A binder for this target has to solve two chemical problems at once. One stretch of the surface is greasy and rich in aromatic rings: Leu26, Trp27 and Pro28 lie on a strand, with Phe14, Phe30, Trp37 and Trp65 around them. Close by sit charged groups, above all the positive Arg54 and the negative Glu10. A good partner must bury the first region without leaving polar groups stranded, and still offer the second something to bond with.

The target is an MbtH-like domain-containing protein from Actinomycetes, one of a family of small proteins best known as partners of the enzymes that build nonribosomal peptides. All structures and binding effects here are computed, not measured, and may be mistaken.

Target sequence: MLSSNPFDDEQGSFFALINDEGQYSLWPTFAAVPDGWTVALGDPSRGVDGGVSRDEAMEFIDREWTTLQPAGKSHA

The binder is a nanobody, a single antibody domain that usually grips through three loops, CDR1, CDR2 and CDR3, held on a framework. Residues are counted straight along the chain shown, not by an antibody scheme. Each mutant is compared with the parent, the best design so far.

Starting nanobody: EVQLVESGGGQVETGGSLRLSCQASGSILSLMYVAWFRQRPGKEREFVATIFIRLNTITYGSSVKGRFTISRDNAKSTVYLQMNSLKPEDTAVYYCYALSDYSNSWGQGTQVTVSS

A model of the two together, with the target as the first chain:
């Protein structure tokens, strides 16, 4: 019996999520999407197969977040 | 890699309370979120609660909303799950899960058993 948890051998498969405030996060595809968030990258109807890699999800977030900011809308 | 250690599990009667702890090996401020999942006997993993560290927002699974509270102590690098009004269907192994920009980590799990 291994002392590690049963999930250590899983490959990362992620959605990129967005909320109503325009904030993004990664989310593992095996889990139900939390209330208040919707899938911005990935296909939740395909479960794990609808996810993307961590790097792909992060690249999407980096691109979309910066390109969607109207002038004068950010806190900075 | 962030290492996670859960504690606080045990046996309690229906209606009782337990507090689980998830201690991280480094500052939790570097994490995107810390979440609790559970696996009930013969069932798939179920989302329980998440605290989005950078956003300082919290979300619960529908089966625990109103009964469980997730919180954190940044100085102790620890996330807590306060479980109140426990029911036999809350019996499960509870796992904490942390996500950062570069990795994801699971704890070893802690058993919670709620007796009738």
């Amino acid at each position: 019996m291994l002392s590690s948890n049963p999930f250590d051998d899983e490959q990362g498969s992620f959605f990129a999520l967005i909320n109503d405030e325009g904030q993004y996060s990664l989310w593992p595809t095996f889990a139900a999407v939390p209330d208040g968030w919707t899938v911005a990258l990935g296909d939740p109807s395909r479960g794990v197969d609808g996810g993307v890699s961590r790097d792909e999800a992060m690249e999407f977030i980096d691109r979309e977040w910066t390109t969607l900011q109207p002038a004068g809308k950010s806190h900075a | 890699e962030v290492q996670l250690v859960e504690s606080g599990g045990g046996q309690v009667e229906t209606g009782g309370s337990l507090r689980l702890s998830c201690q991280a090996s480094g500052s939790i401020l570097s994490l995107m979120y810390v979440a609790w999942f559970r696996q009930r006997p013969g069932k798939e993993r179920e989302f329980v609660a998440t605290i989005f560290i950078r956003l300082n927002t919290i979300t619960y699974g529908s089966s625990v909303k109103g009964r469980f509270t997730i919180s954190r102590d940044n100085a102790k690098s620890t996330v807590y799950l306060q479980m109140n009004s426990l029911k036999p269907e809350d019996t499960a192994v509870y796992y904490c899960y942390a996500l950062s920009d570069y990795s994801n980590s699971w704890g070893q799990g802690t058993q919670v058993t709620v007796s009738s």

What happens if CDR1 takes L31F and M32W while CDR3 takes L99A?

Prediction: the triple mutant is predicted to strengthen binding, and becomes the parent. The binder's Met32 packs against target Ser25 and Leu26; Trp32 keeps both and adds Met58 and Ile61. Ala99 loses most of the contact Leu99 had with target Phe14 and Leu26, and residue 31 has no steady contact either way. The broad, greasy tryptophan probably helps by covering more nonpolar surface, though the three mutations are not separated.

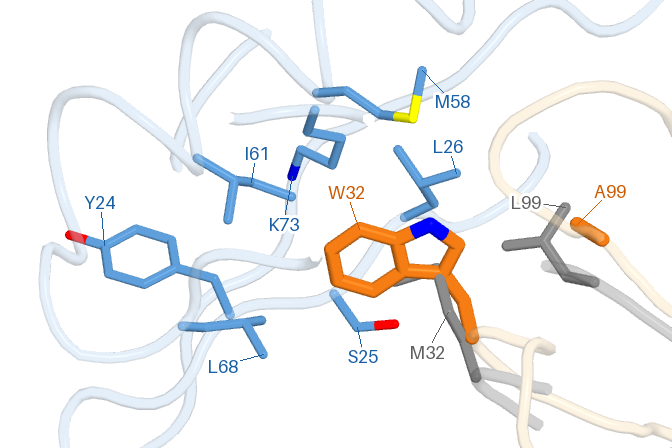
Close-up of M32W and L99A, with the old side chains in gray, the new ones in orange and target residues including Ser25, Leu26, Met58 and Ile61 in blue. Throughout, dashed lines are the polar contacts of just the one model drawn; a bond that most other predictions lack is treated as absent in the text.

Can CDR1 manage with less aromatic bulk, through W32M and Y33L, if CDR3 also gains a negative charge through N104D?

Prediction: this mutant is expected to reduce affinity, so the parent stays. Met32 gives up target Ile61, and Leu33 holds only Trp27 where the binder's Tyr33 also touched Leu26 and Pro28. Asp104 replaces a hydrogen bond to target Arg54 with a salt bridge. The shrunken greasy contact is a likely reason, one the new salt bridge does not appear to offset.

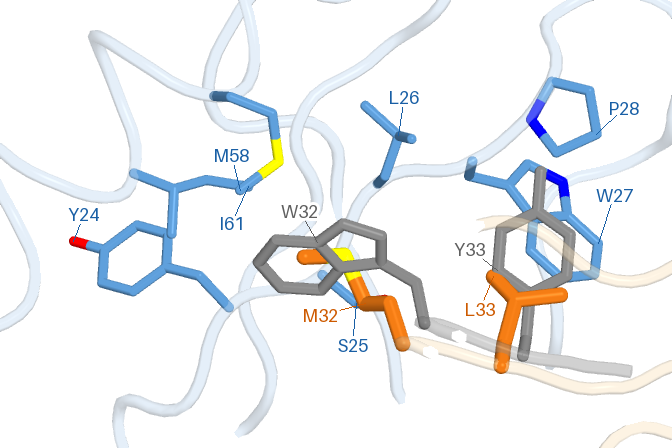
Close-up of W32M and Y33L beside target residues including Leu26, Trp27, Pro28 and Ile61.

Would the tip of CDR3 benefit from D101T, Y102D and S103D together?

Prediction: the mutant is computed to be strongly unfavorable, and the parent is kept. In the parent, the binder's Asp101 packs on target Met58, the backbone of Tyr102 hydrogen-bonds to target Arg54, and Ser103 lies at the edge of that arginine. The mutant has no reliably modelled position, so its contacts cannot be compared. Extra acid near a positive arginine sounds attractive, and nothing in the contacts explains why it fails here.

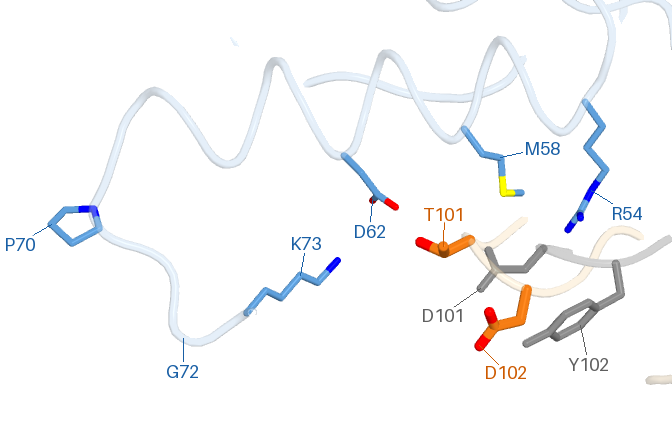
Close-up of D101T and Y102D near target residues including Arg54 and Met58.

What if two polar residues become purely greasy ones, with T59V in CDR2 and Y102I in CDR3?

Prediction: the pair is predicted to be severely damaging, and the parent carries on. The binder's Thr59 packs on target Pro34 and Asp35, while Tyr102 offers its backbone to target Arg54. No dependable placement emerges for the mutant. Valine is close to threonine in size but lacks its hydroxyl, so lost polarity beside Asp35 may matter; Y102I could equally be to blame.

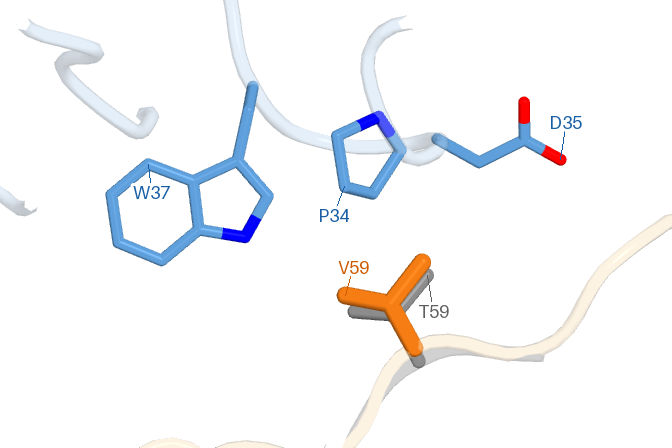
Close-up of T59V, the mutant laid onto the parent's pose, with target residues Pro34, Asp35 and Trp37.

Does CDR3 gain from two acids placed as S100D and Y102E?

Prediction: yes, the double mutant is expected to enhance affinity, and it replaces the parent. Asp100 now makes a backbone hydrogen bond to target Arg54, where Ser100 only grazed it, and Glu102 keeps the backbone bond that Tyr102 had. The framework's Gly107 loses its backbone bond to target Asn5. Negative charge near a positive arginine may help, although neither acidic side chain is seen bonding to it.

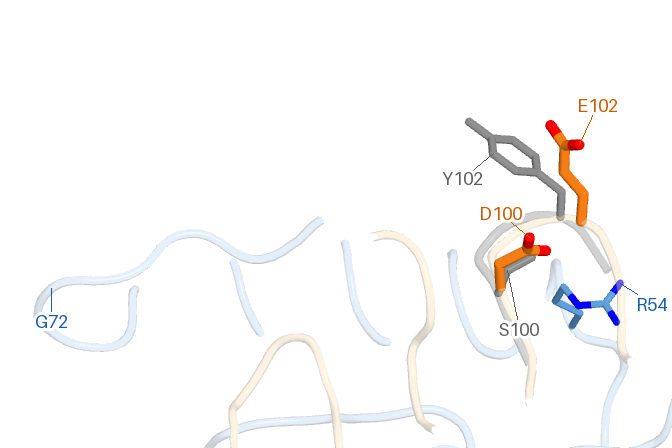
Close-up of S100D and Y102E with target residues Arg54 and Gly72.

Can a new aromatic in CDR2, R54Y, make up for Y97G and D100T in CDR3?

Prediction: the combination is predicted to weaken binding, and the parent remains. The binder's Tyr54 does find new partners in target Trp65, Pro70 and Lys73, where the binder's Arg54 made only slight contact with Lys73. But Gly97 drops the packing of Tyr97 on target Pro28 and Phe30, and Thr100 loses the backbone bond to target Arg54. Glycine has no side chain to cover the greasy patch, which plausibly contributes.

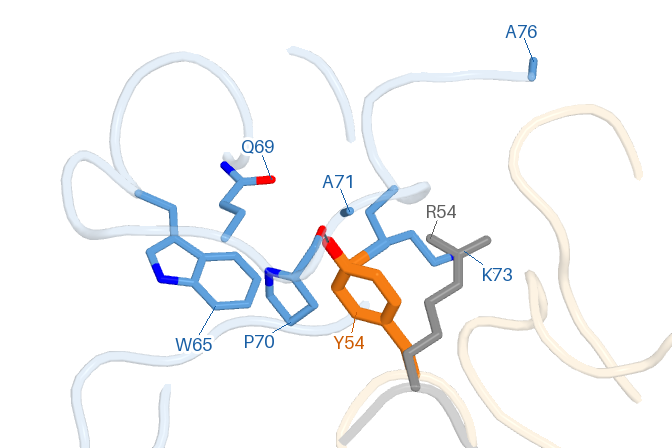
Close-up of R54Y with target residues including Trp65, Pro70 and Lys73.

How much do the exact acids matter, if D100S removes one and E102D shortens the other?

Prediction: very little; the mutant is predicted to be harmless, about level with the parent, which is not replaced. Ser100 falls back to marginal contact with target Leu26 and Arg54, while Asp102 keeps the backbone bond to that arginine. Since one negative charge remains, at position 102, the charge at position 100 seems dispensable.

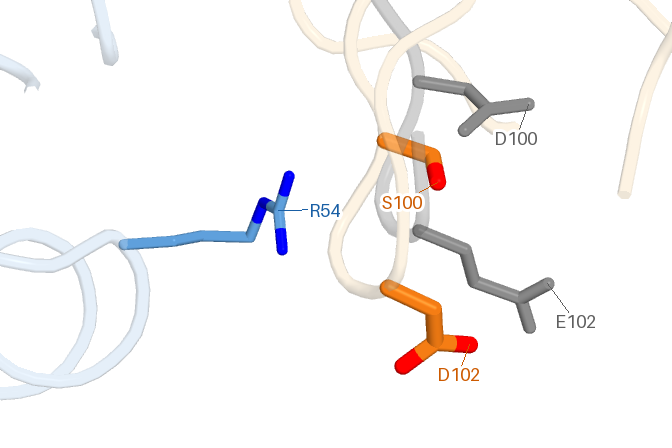
Close-up of D100S and E102D with target residue Arg54.

Is there room for one more hydroxyl in CDR2, with F52Y, alongside N104S in CDR3?

Prediction: this mutant is computed to be strongly unfavorable, leaving the parent in place. The binder's Phe52 packs among target Ser25, Trp27, Pro34 and Trp37, and Asn104 hydrogen-bonds to target Arg54. The model cannot settle on a pose for the mutant. Tyrosine adds a polar group to a ring in largely greasy surroundings, a possible cost, but N104S came with it and its share is unknown.

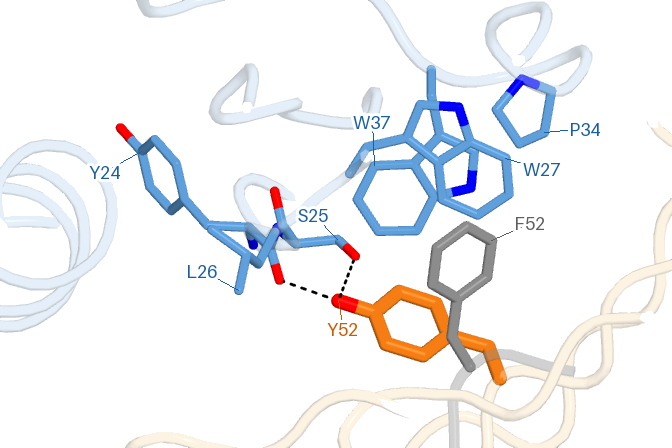
Close-up of F52Y with target residues including Ser25, Trp27, Pro34 and Trp37.

What if CDR2 becomes bulkier and greasier through T50Y and R54I, while CDR3 takes S103D?

Prediction: the triple mutant is predicted to be highly damaging, and the parent holds. The binder's Thr50 is a small residue packed on target Trp27; its Arg54 and Ser103 make only light contact with target Lys73 and Arg54, respectively. The mutant's pose is too uncertain to read. Tyrosine is far larger than threonine, so crowding at position 50 is a reasonable suspicion, not a proven cause.

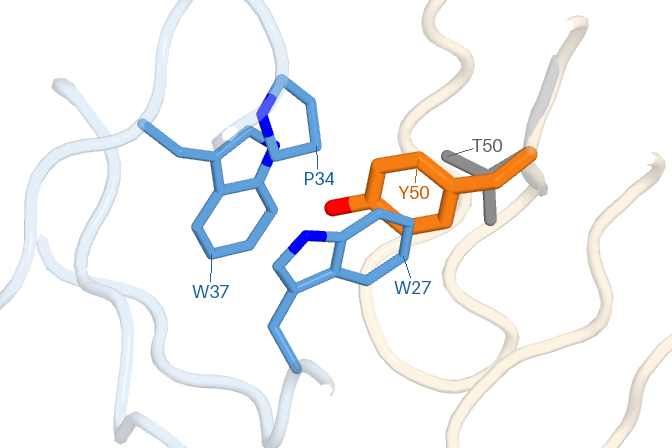
Close-up of T50Y, the mutant laid onto the parent's pose, with target residues Trp27, Pro34 and Trp37.

Could a small polar residue serve at position 33, with Y33T joined by W32M and N104D?

Prediction: no, this mutant is expected to reduce affinity greatly, and the parent is unchanged. The binder's Trp32 packs on target Ser25, Leu26 and Ile61, and Tyr33 on Leu26, Trp27 and Pro28. None of the replacements can be placed with confidence. Threonine is too small to cover what a tyrosine ring covers, which fits the loss, though all three mutations may share in it.

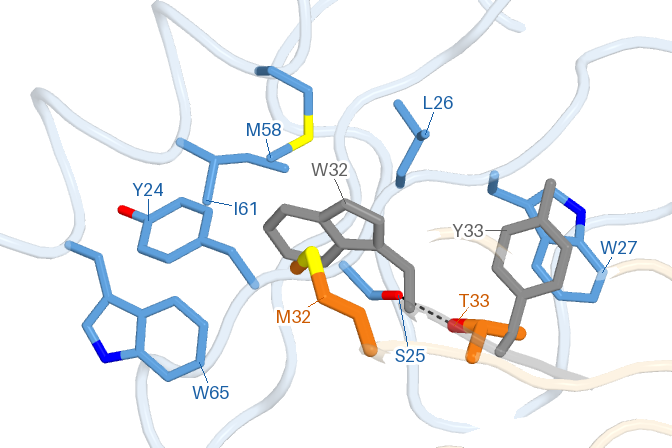
Close-up of W32M and Y33T with target residues including Leu26, Trp27, Pro28 and Ile61.

What if position 33 keeps its ring but sheds the hydroxyl, Y33F, together with I58T in CDR2?

Prediction: the mutant is predicted to be advantageous, and becomes the parent. Phe33 holds the same three target residues as Tyr33: Leu26, Trp27 and Pro28. Residue 58 has no steady target contact before or after. Elsewhere, the binder's Ala99 gains target Phe14 and its Arg45 loses Phe7. A purely nonpolar ring probably suits this greasy patch better, but I58T may also contribute.

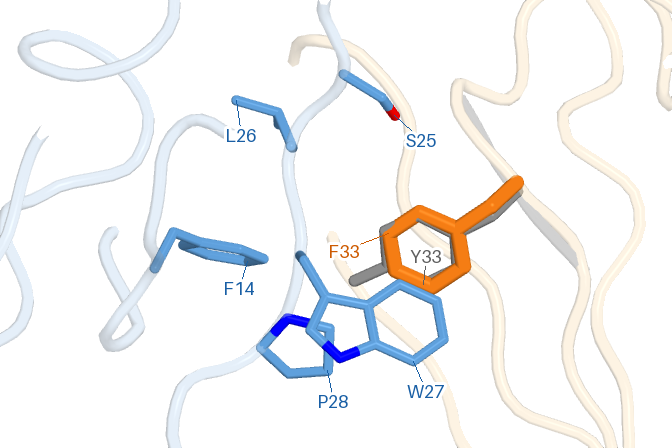
Close-up of Y33F with target residues Phe14, Ser25, Leu26, Trp27 and Pro28.

Would a larger aromatic in CDR2, L55W, pay off alongside Y97G and S103Q in CDR3?

Prediction: the trio is computed to be unfavorable, and the parent stays. Trp55 keeps target Gln23 and Trp37 and gains a hydrogen bond to the backbone of Tyr24, but loses the Trp65 that Leu55 touched. Gln103 adds a backbone bond to target Arg54. Against these gains, Gly97 abandons target Pro28 and Phe30. Losing that aromatic cover again offers a plausible reason.

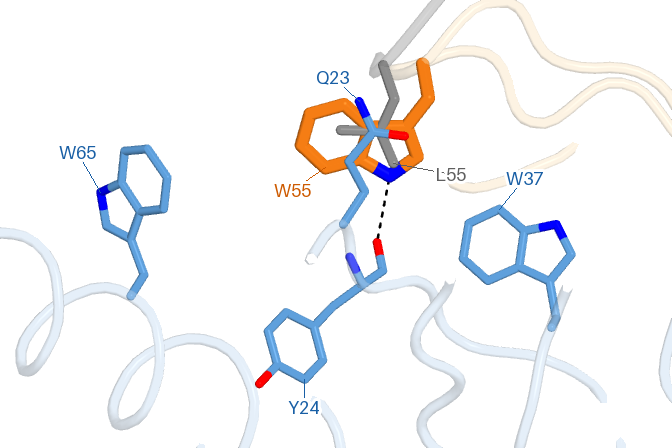
Close-up of L55W with target residues Gln23, Tyr24, Trp37 and Trp65.

How far can the greasy center be rebuilt, using F33Q in CDR1 with T50F and F52W in CDR2?

Prediction: not this far; the mutant is predicted to be severely damaging, and the parent survives. The binder's Phe33 packs on target Leu26, Trp27 and Pro28, Thr50 on Trp27, and Phe52 on Ser25, Trp27 and Trp37. The mutant yields no trustworthy contacts. Glutamine brings a polar group to a nonpolar patch, while the other two mutations add bulk; either problem could be at work.

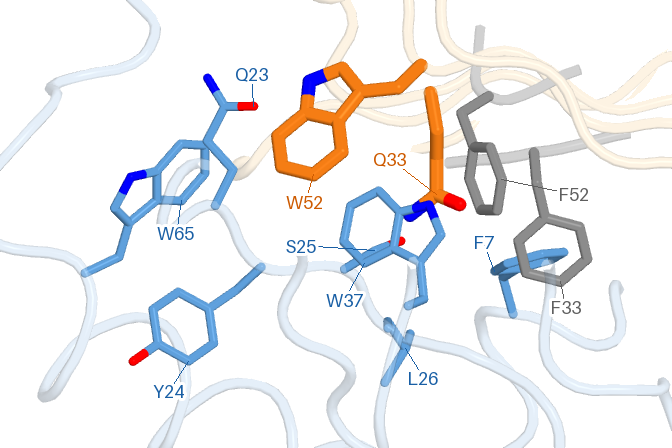
Close-up of F52W and F33Q with target residues including Ser25, Leu26 and Trp37.

Can CDR3 trade a ring and an acid for aliphatic side chains, Y97V and D101L, while E102D shortens another acid?

Prediction: this mutant is predicted to weaken binding greatly, so the parent is retained. Here the pose is clear. Val97 touches target Phe7 instead of Pro28 and Phe30, Leu101 still packs on Met58, and Asp102 loses the backbone bond to target Arg54. The binder's Lys65 also loses its salt bridge with target Asp35. The smaller, ringless valine may account for part of the drop, despite new contacts from the binder's Arg45 and Tyr95.

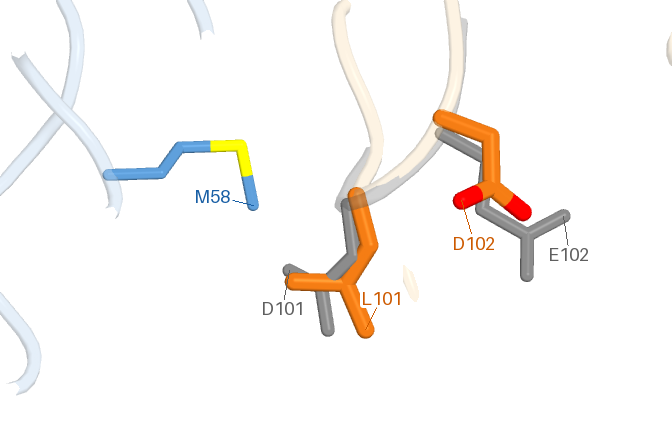
Close-up of D101L and E102D, the old binder laid onto the new pose, with target residue Met58.

What follows from V34I in CDR1 with two small serines in CDR3, D100S and N104S?

Prediction: the mutant is predicted to be helpful, and takes over as the parent. Ser100 keeps the backbone bond to target Arg54, and Ser104 still hydrogen-bonds to that arginine while giving up Phe14. Residue 34 has no steady target contact. The binder's Arg45 gains packing on target Phe7 and Phe30 and a salt bridge with Glu10. That pairing of opposite charges may help, but the gain cannot be assigned to any one mutation.

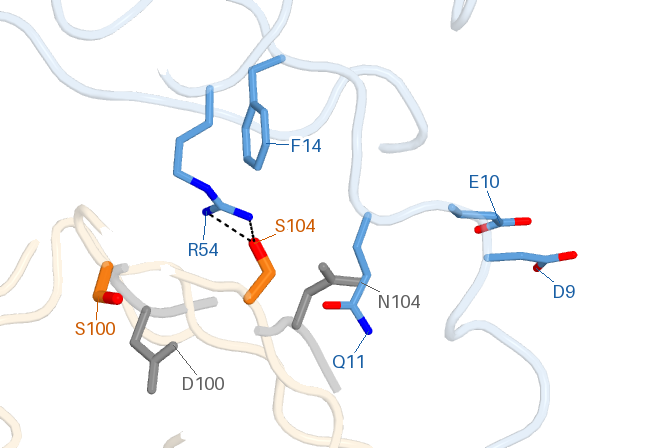
Close-up of N104S and D100S with target residues including Glu10, Phe14 and Arg54.

Do opposite charges on those two serines, S100K and S104D, improve the grip?

Prediction: they do not; the pair is expected to reduce affinity sharply, and the parent stands. Asp104 turns a hydrogen bond with target Arg54 into a salt bridge, but Lys100 loses its backbone bond to the same residue and has no steady contact. A positive lysine near a positive arginine is likely unwelcome, which may outweigh the new salt bridge.

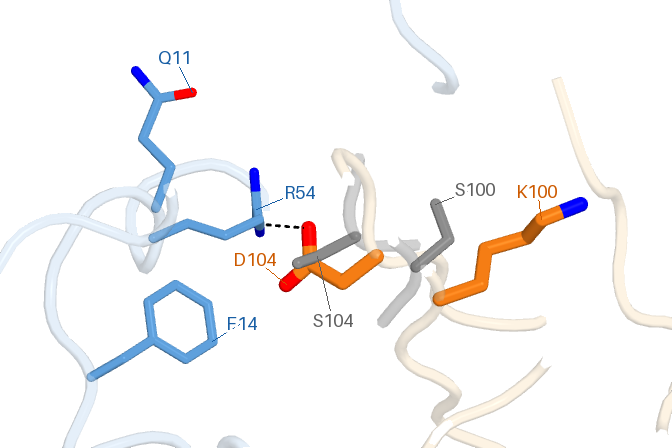
Close-up of S104D and S100K with target residues Gln11, Phe14 and Arg54.

The best design overall is therefore the mutant that brought in V34I, D100S and N104S, predicted to bind far better than the starting nanobody. It differs from that start by L31F, M32W, Y33F, V34I, I58T, L99A, Y102E and N104S; position 100 is back to its original serine.

Best design: EVQLVESGGGQVETGGSLRLSCQASGSILSFWFIAWFRQRPGKEREFVATIFIRLNTTTYGSSVKGRFTISRDNAKSTVYLQMNSLKPEDTAVYYCYAASDESSSWGQGTQVTVSS

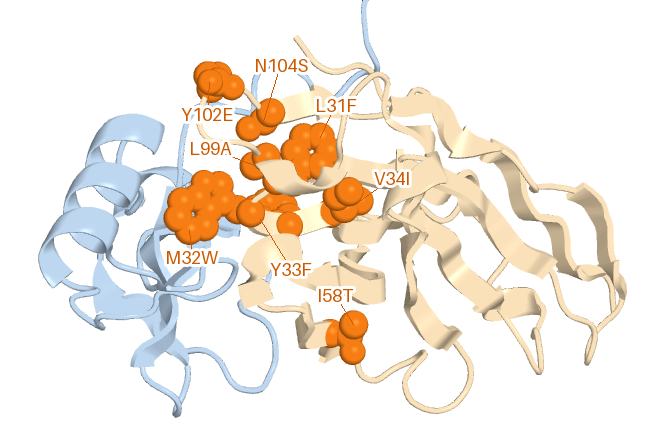
The whole complex of the best design, target in pale blue and binder in pale orange, with side chains that differ from the start shown as orange spheres.

So what does this target want from a binder? The predictions favor a broad nonpolar surface over its Leu26, Trp27 and Pro28 strand. On the binder, that means tryptophan at 32 and phenylalanine at 33; leucine, threonine and glutamine at 33 all appear in losing mutants. Tyrosine at 97 should keep covering Pro28 and Phe30, since both glycine and valine there accompany losses.

CDR2 looks closely fitted. The predictions favor small threonine at 50, phenylalanine at 52, leucine at 55 and threonine at 59. Every replacement tried at these positions sits in a losing mutant, although always beside other mutations, so the blame is shared.

Around target Arg54, CDR3 does best by keeping its backbone bonds and small polar side chains. Serine suits 100 and 104, glutamate works at 102, and aspartate at 101 and serine at 103 are best left alone. Avoid lysine at 100, and do not assume that a salt bridge brings a gain: aspartate at 104 makes one with Arg54 in two losing mutants. Finally, the framework's Arg45 is worth preserving for its pairing with target Glu10.